Designing a minibinder for RaiA

The target is the ribosome-associated translation inhibitor RaiA from the Patescibacteria group, possibly a single domain of it.

Target sequence: MLKSFTLARKLRKLKLLKVFHMNIIVGAKNFKLTPALTSYVEDKIRKLEHFWGRIIRANVELSTARVKSAGEQAHVRVWLEVPGPDIEAEVEGPDMYAAIDLVMPKLERQIGRARGKAKAMSRRPRR

Starting binder: PPSDAEIRAEFEEMLAEFRREARERGASEEQIDAMARSLRSSYPYFRRFREGGYEAVAIFVPPPGLLQ

Predicted complex (target, then binder):
Amino acid sequence: MLKSFTLARKLRKLKLLKVFHMNIIVGAKNFKLTPALTSYVEDKIRKLEHFWGRIIRANVELSTARVKSAGEQAHVRVWLEVPGPDIEAEVEGPDMYAAIDLVMPKLERQIGRARGKAKAMSRRPRR
Amino acid sequence: PPSDAEIRAEFEEMLAEFRREARERGASEEQIDAMARSLRSSYPYFRRFREGGYEAVAIFVPPPGLLQ
Repeated sequence: MLKSFTLARKLRKLKLLKVFHMNIIVGAKNFKLTPALTSYVEDKIRKLEHFWGRIIRANVELSTARVKSAGEQAHVRVWLEVPGPDIEAEVEGPDMYAAIDLVMPKLERQIGRARGKAKAMSRRPRR
Repeated sequence: PPSDAEIRAEFEEMLAEFRREARERGASEEQIDAMARSLRSSYPYFRRFREGGYEAVAIFVPPPGLLQ
């Protein structure tokens, strides 16, 4: 059944200019997860560390479903582990690449809110 | 639905393949062990995906933190 394990390509040589600390897990349901799509997801999700370096793990759920009025629709849900409550966003789109692109700004906004809330709580005086 | 033992076995096979490929690419045992520890920390999340019907799962871990 799990003949299609996709191994992470984590043994590429380190680049001194970029250090990434986040684990990324990508799961696919109801479609084939190609190496090209897998790399696209990794590249896009890793950019979230620029917005908050304290993201611990990104869980990326990719699926497709047929919708009567729109045909095959891509669904992307991303769940981020951060210090504090988890962050999540989801979208639908006409294809998987488009859906991944659409979810990124939603995640960026949620990260900004979470960072702002975390800073306010850490500065809260004890009075 | 897969059992916890079946999911564990799938993960261990993925980890074994990771180690094999890493050695083929010239990674040191220290580098492999560090990345494997990071992969193992993802097991609870791998299990959640598998329980949810996600049959193709890829895991990306950060590099070991040693700089060349």

Every structure and change in binding described here is a computational prediction, unconfirmed by measurement.

1. Problem: The template, meaning the best binder so far, is initially the starting design. Its E21 has no stable target contact, and its strand residue A58 pairs with target V26 through backbone hydrogen bonding. Do E21S and A58I reduce predicted affinity? Solution: No, they leave it about as is, so the template stays. I58 keeps the pairing and adds packing against target K3, L33 and T38, while S21 remains unengaged. Why the extra packing brings no gain is unclear.

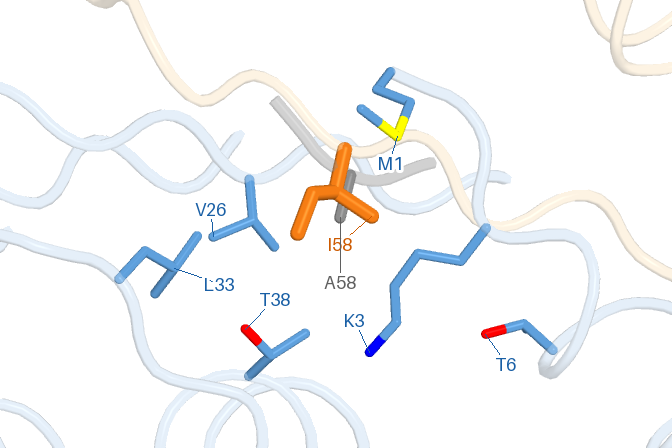
A58I near target V26, L33 and T38, with the old side chain gray, the new one orange and target residues blue. These views use one predicted model apiece and draw its polar contacts as dashes; the text counts only contacts that most of the models share.

2. Problem: Binder E10 grazes target L2, and S42, in the second helix, hydrogen-bonds to target R57. True or false: the E10L/S42W variant is predicted to outperform the template. Solution: False, it would fall far short, with no reliable pose. Tryptophan may be too bulky for the serine's polar niche, though E10L could contribute.

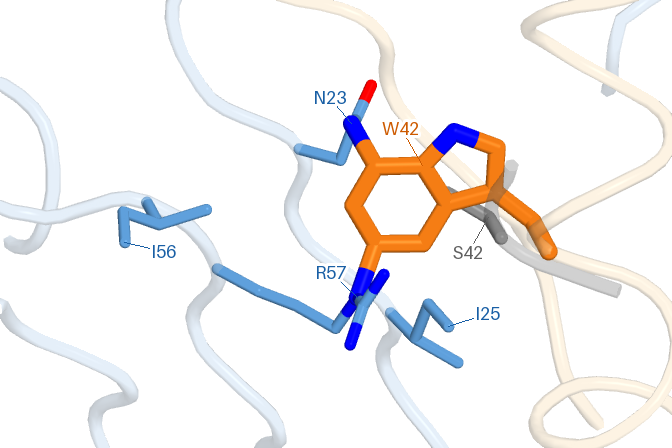
S42W near target N23, I25 and R57.

3. Problem: F18 and A22, in the binder's first helix, make no lasting target contact. Do F18Q and A22G help or harm predicted binding? Solution: Neither, really, and the template stands. Q18 only brushes target A8 and G22 stays unengaged, suggesting these positions contribute little to the interface.

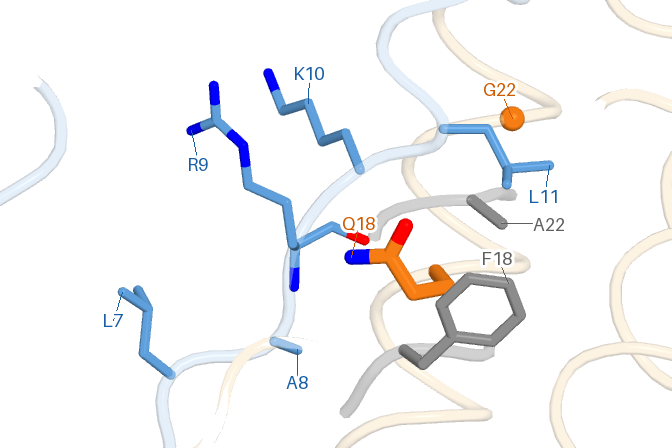
F18Q and A22G with target L7 through L11.

4. Problem: Binder E10 lies at the interface's fringe, while loop residue Y54 packs against target G27, A28, K29 and E61. Is the E10W/Y54D variant a poorer predicted binder than the template? Solution: Yes, a poorer one. W10 finds no stable partner, and D54 retains only target A28 and K29. A short acid probably cannot cover the surface the ring does.

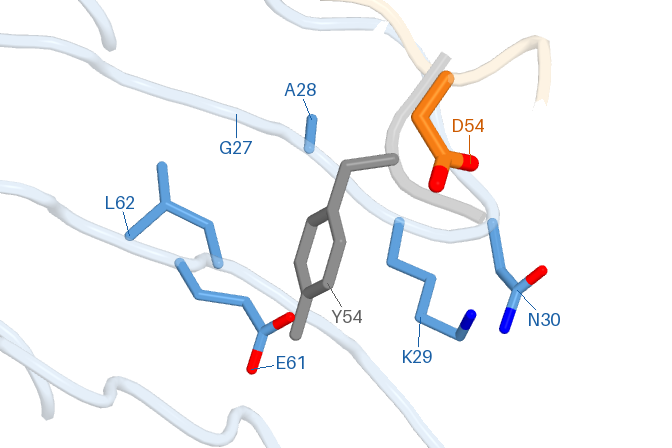
Y54D near target G27, A28, K29 and E61.

5. Problem: Binder E10 skims target L2; strand residue F60 pairs with target I24 and packs against it and target A8, T38 and E42. Do E10T and F60V reduce predicted affinity? Solution: Yes, they reduce it. T10 is unengaged, and V60 keeps the pairing but packs only on target E42. Valine likely underfills this space between the target's strand and helix.

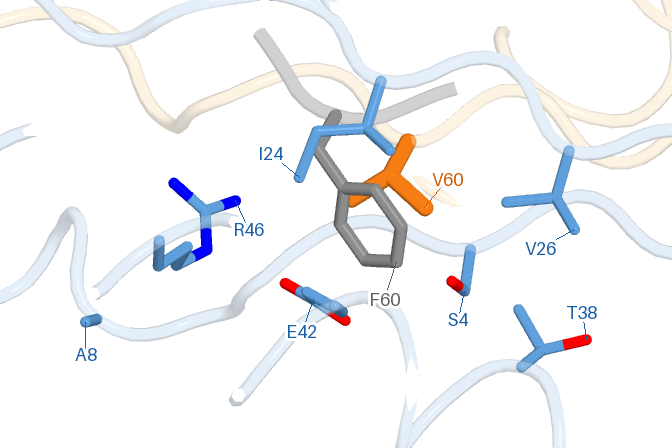
F60V near target A8, I24, T38 and E42.

6. Problem: Binder F49, in the second helix, covers target I25, G27, N59, V60 and E61, and loop residue P62 rests on target H21. True or false: F49M with P62L would outperform the template in modelled binding. Solution: False, the two would roughly tie, so neither substitution is kept. M49 retains only target I25 and N59, while L62 pairs with target M22 and packs on M22, I24, E42 and R46. Gain and loss may cancel.

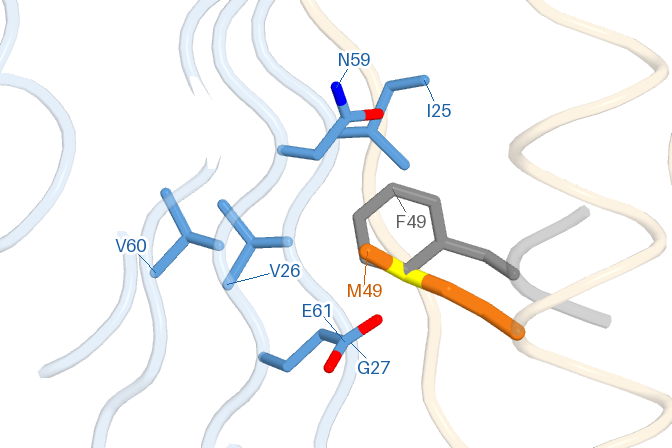
F49M near target I25, G27, N59 and E61.

7. Problem: Binder R50, late in the second helix, lightly touches target L2, as loop residue G53 does target K29. Do R50N and G53D help or harm predicted binding? Solution: They harm it greatly, leaving no dependable pose. Such light contacts hardly explain this; the binder's turn may need glycine's flexibility.

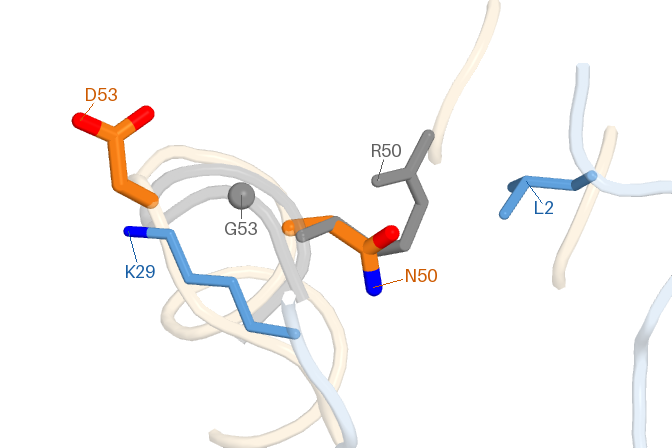
R50N and G53D, overlaid on the template's pose, with target L2 and K29.

8. Problem: Binder loop residue A27 has no stable target contact, and E55, opening the strand, pairs with target A28. Is the A27L/E55Q variant a poorer predicted binder than the template? Solution: No, it is a better one and becomes the template. Q55 keeps the pairing and adds hydrogen bonds to the backbone of target F31 and L33. Its amide can both donate and accept, which plausibly suits that loop. L27 stays unengaged, but the pose shifts, bringing binder S38 against target H21, so credit is uncertain.

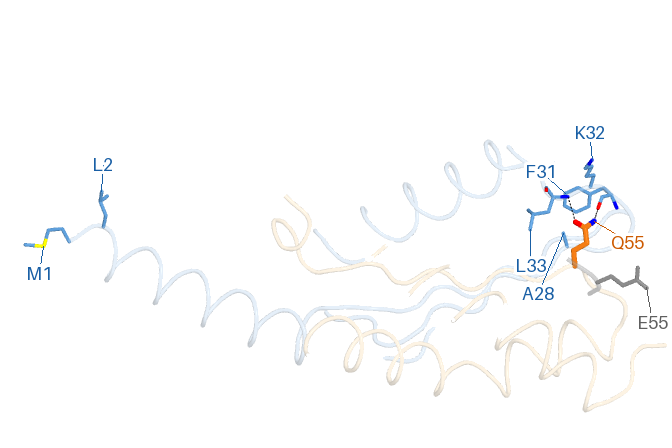
E55Q near target A28, F31 and L33.

9. Problem: Binder S41, in the second helix, hydrogen-bonds to target R57, and F60 now packs on target L17 and H21. Do S41T and F60Y reduce predicted affinity? Solution: No, they raise it, and both join the template. T41 preserves the bonding, Y60 keeps target H21, and binder F46 settles onto target I25. Slightly better helix seating might account for the gain, but neither substitution is isolated.

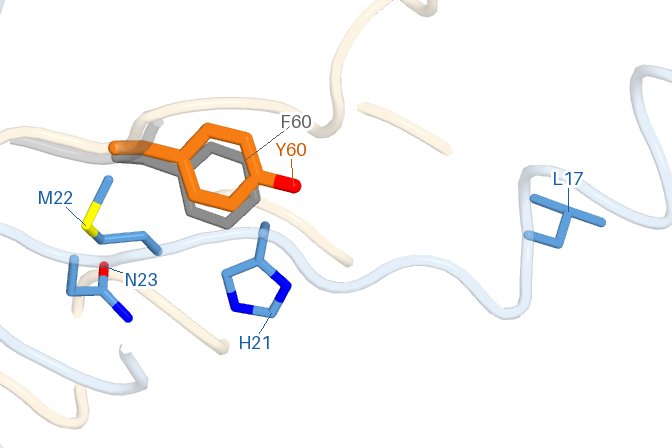
F60Y near target L17 and H21.

10. Problem: Binder Q55 bonds to the backbone of target A28, F31 and L33, while A56 grazes target V26 and G27. True or false: Q55N with A56Q is predicted to outperform the template. Solution: False, it would badly underperform. N55 keeps only target A28, and Q56 takes over the bonds to target F31 and L33. Moving the glutamine seems to displace the binder, whose S38 and F46 lose target H21 and I25, respectively.

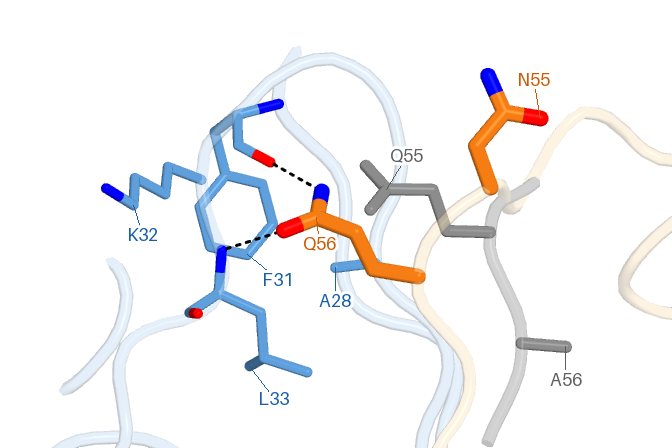
A56Q and Q55N near target A28, F31 and L33, with the old binder overlaid on the new pose.

11. Problem: Binder A58 now just brushes target I24 and I25, while I59 pairs with target I24 and packs on I24, T38 and E42. Do A58R and I59V help or harm predicted binding? Solution: They harm it severely. R58 pairs with target V26, and V59 packs on target I25 instead. The strand appears to slip back to its starting alignment, pulling position 59 from its pocket.

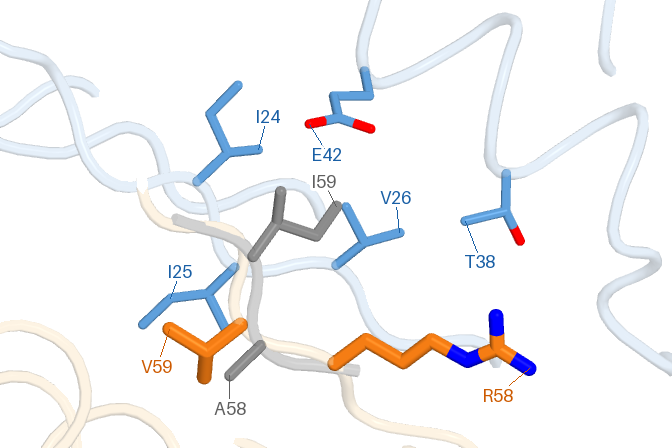
I59V and A58R near target I24, I25, V26, T38 and E42.

12. Problem: In the binder's second helix, I32 has no lasting target contact and L39 skims target N23. Is the I32V/L39R variant a poorer predicted binder than the template? Solution: Yes, far poorer. Their own contacts scarcely change, but binder S38 loses target H21 and binder Y45 loses target N59. The original hydrophobic residues may support the helix from within.

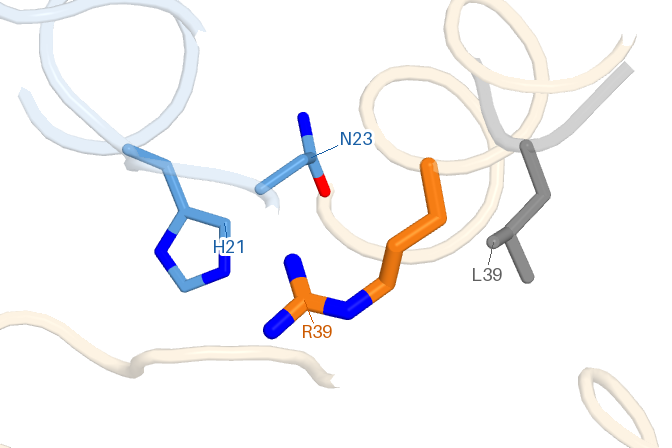
L39R near target H21 and N23.

13. Problem: Binder Y60 rests on target H21, and loop residue P63 on target V19, F20 and H21. Do Y60W and P63Q reduce predicted affinity? Solution: Yes, they reduce it. W60 keeps target H21, while Q63 pairs with target F20 and packs on H21, M22 and E49. These gains apparently fail to offset binder F46 losing target I25 and binder Q55 losing target F31.

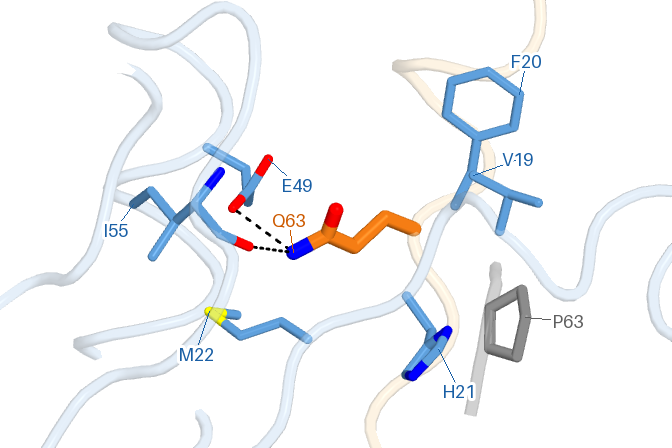
P63Q near target F20, H21, M22 and E49.

14. Problem: Binder Y54 packs on target G27, A28, K29 and E61 and now hydrogen-bonds to that glutamate; binder A56 lightly touches target V26 and G27. True or false: Y54F with A56G would outperform the template in modelled binding. Solution: False, it would do much worse. F54 keeps the packing but lacks the hydroxyl that bonds target E61. G56, grazing target V26 and L33, may also loosen the strand.

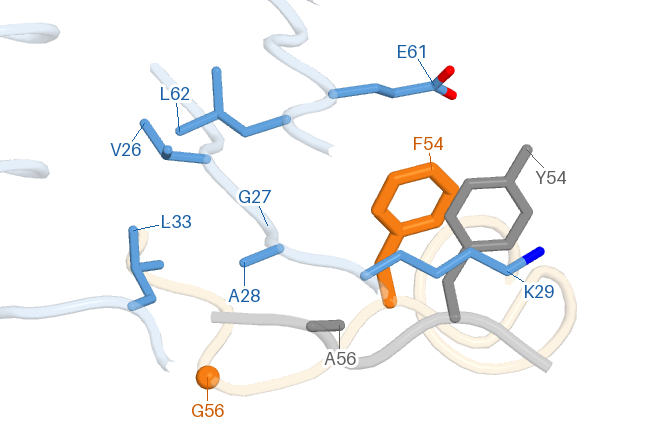
Y54F and A56G near target V26, G27, K29 and E61.

15. Problem: Binder I59 nestles among target I24, T38 and E42, whereas loop residue P64 has no stable partner. Do I59A and P64A help or harm predicted binding? Solution: They harm it sharply, and no credible pose emerges. Alanine probably leaves the isoleucine's pocket underfilled, though P64A may share the blame.

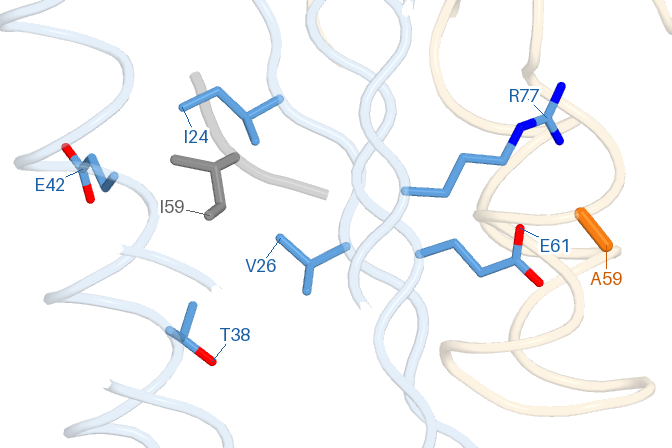
I59A, overlaid on the template's pose, near target I24, T38 and E42.

16. Problem: Binder A56 and A58 only skim the target strand from I24 to G27. Is the A56V/A58D variant a poorer predicted binder than the template? Solution: Yes, much poorer. V56 makes only light contact, while D58 pairs with target V26 and lies near target E42. Repulsion between the acids and a slipped strand are plausible causes.

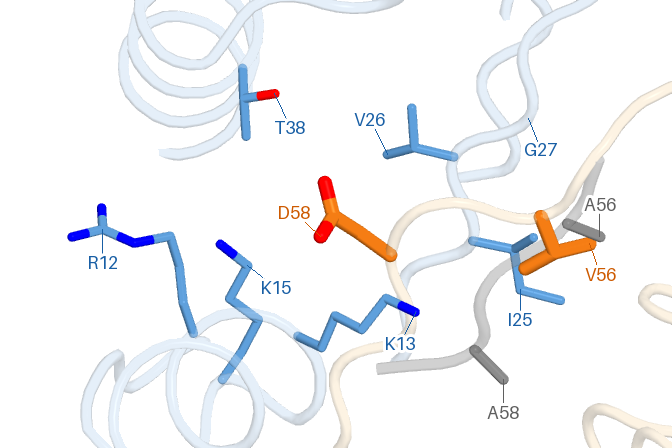
A58D and A56V near target I25, V26 and G27, with the old binder overlaid on the new pose.

17. Problem: Binder F49 now covers target I25, V26, G27 and E61, and P62 grazes target H21. Do F49I and P62D reduce predicted affinity? Solution: Yes, greatly. I49 keeps only target I25 and E61, while D62 forms a salt bridge with target R46. That bridge seemingly cannot compensate for the lost ring and shifted pose.

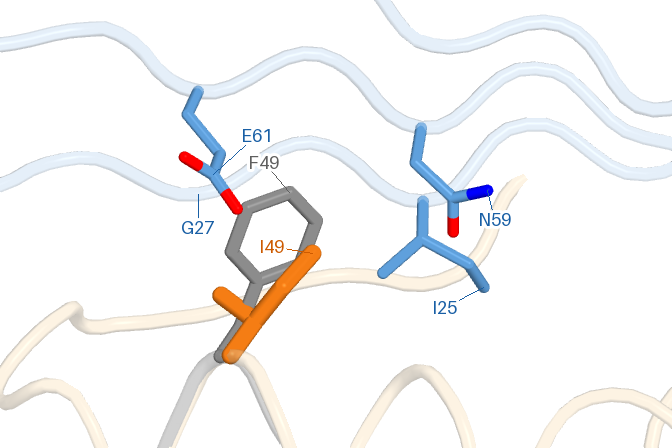
F49I near target I25, G27 and E61, with the old binder overlaid on the new pose.

18. Problem: Binder F49 lies across the target's sheet, and P62 brushes target H21. True or false: F49T with P62F is predicted to outperform the template. Solution: False, it would fall far behind, without a trustworthy pose. Threonine is probably too small and polar to replace the ring, although P62F may matter too.

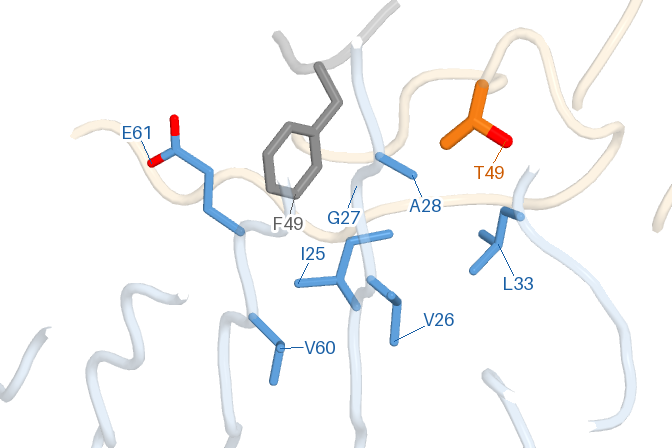
F49T, overlaid on the template's pose, near target I25, V26, G27 and E61.

19. Problem: Binder S38 hydrogen-bonds to target H21 and N23, and binder Y54 to target E61. Do S38Y and Y54F help or harm predicted binding? Solution: They harm it considerably, and the binder adopts a different pose. Y38 merely packs on target N23, and F54 keeps its packing without the hydrogen bond. Both Y54F variants fare badly, which implicates the hydroxyl without isolating it.

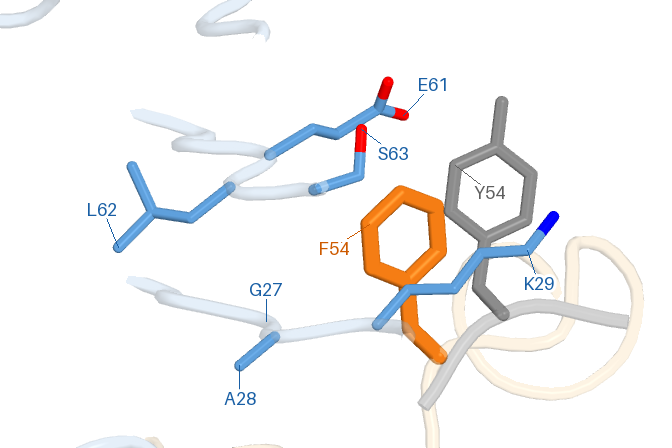
Y54F near target G27, A28, K29 and E61.

The best design comes from trial 9 and carries A27L, S41T, E55Q and F60Y. It is predicted to bind far better than the starting design, through a confidently modelled interface.

Final binder: PPSDAEIRAEFEEMLAEFRREARERGLSEEQIDAMARSLRTSYPYFRRFREGGYQAVAIYVPPPGLLQ

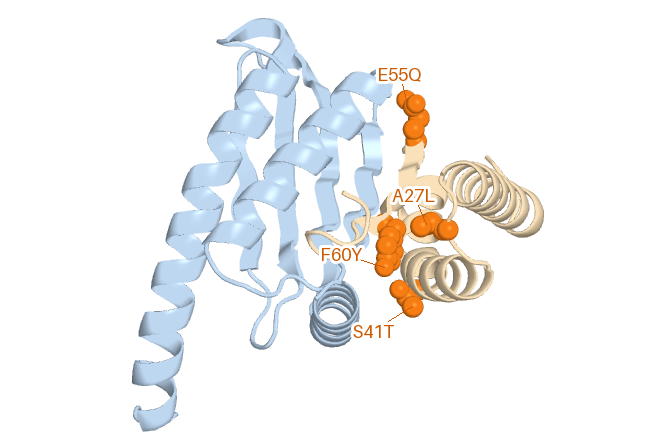
The final complex, with the target pale blue, the binder pale orange and side chains differing from the start as orange spheres.

For this target, the predictions favor a binder strand whose positions 55, 57, 59 and 61 pair with target A28, V26, I24 and M22. They favor glutamine at 55 to bond the backbone of target F31 and L33, a sizeable hydrophobic residue such as isoleucine at 59, and tyrosine at 60 against target H21. In the binder's second helix, small hydroxyl side chains at 38, 41 and 42 suit target H21, N23 and R57, while aromatic rings at 45, 46 and 49 cover the sheet around target I25. Tyrosine at 54 supplies both packing and a hydrogen bond to target E61.

Since substitutions come in pairs, individual effects remain inferences. The predictions nonetheless argue against bulk at binder positions 38 and 42, small replacements at 49 and 59, charge at 39 and 58, and losing G53 or the Y54 hydroxyl.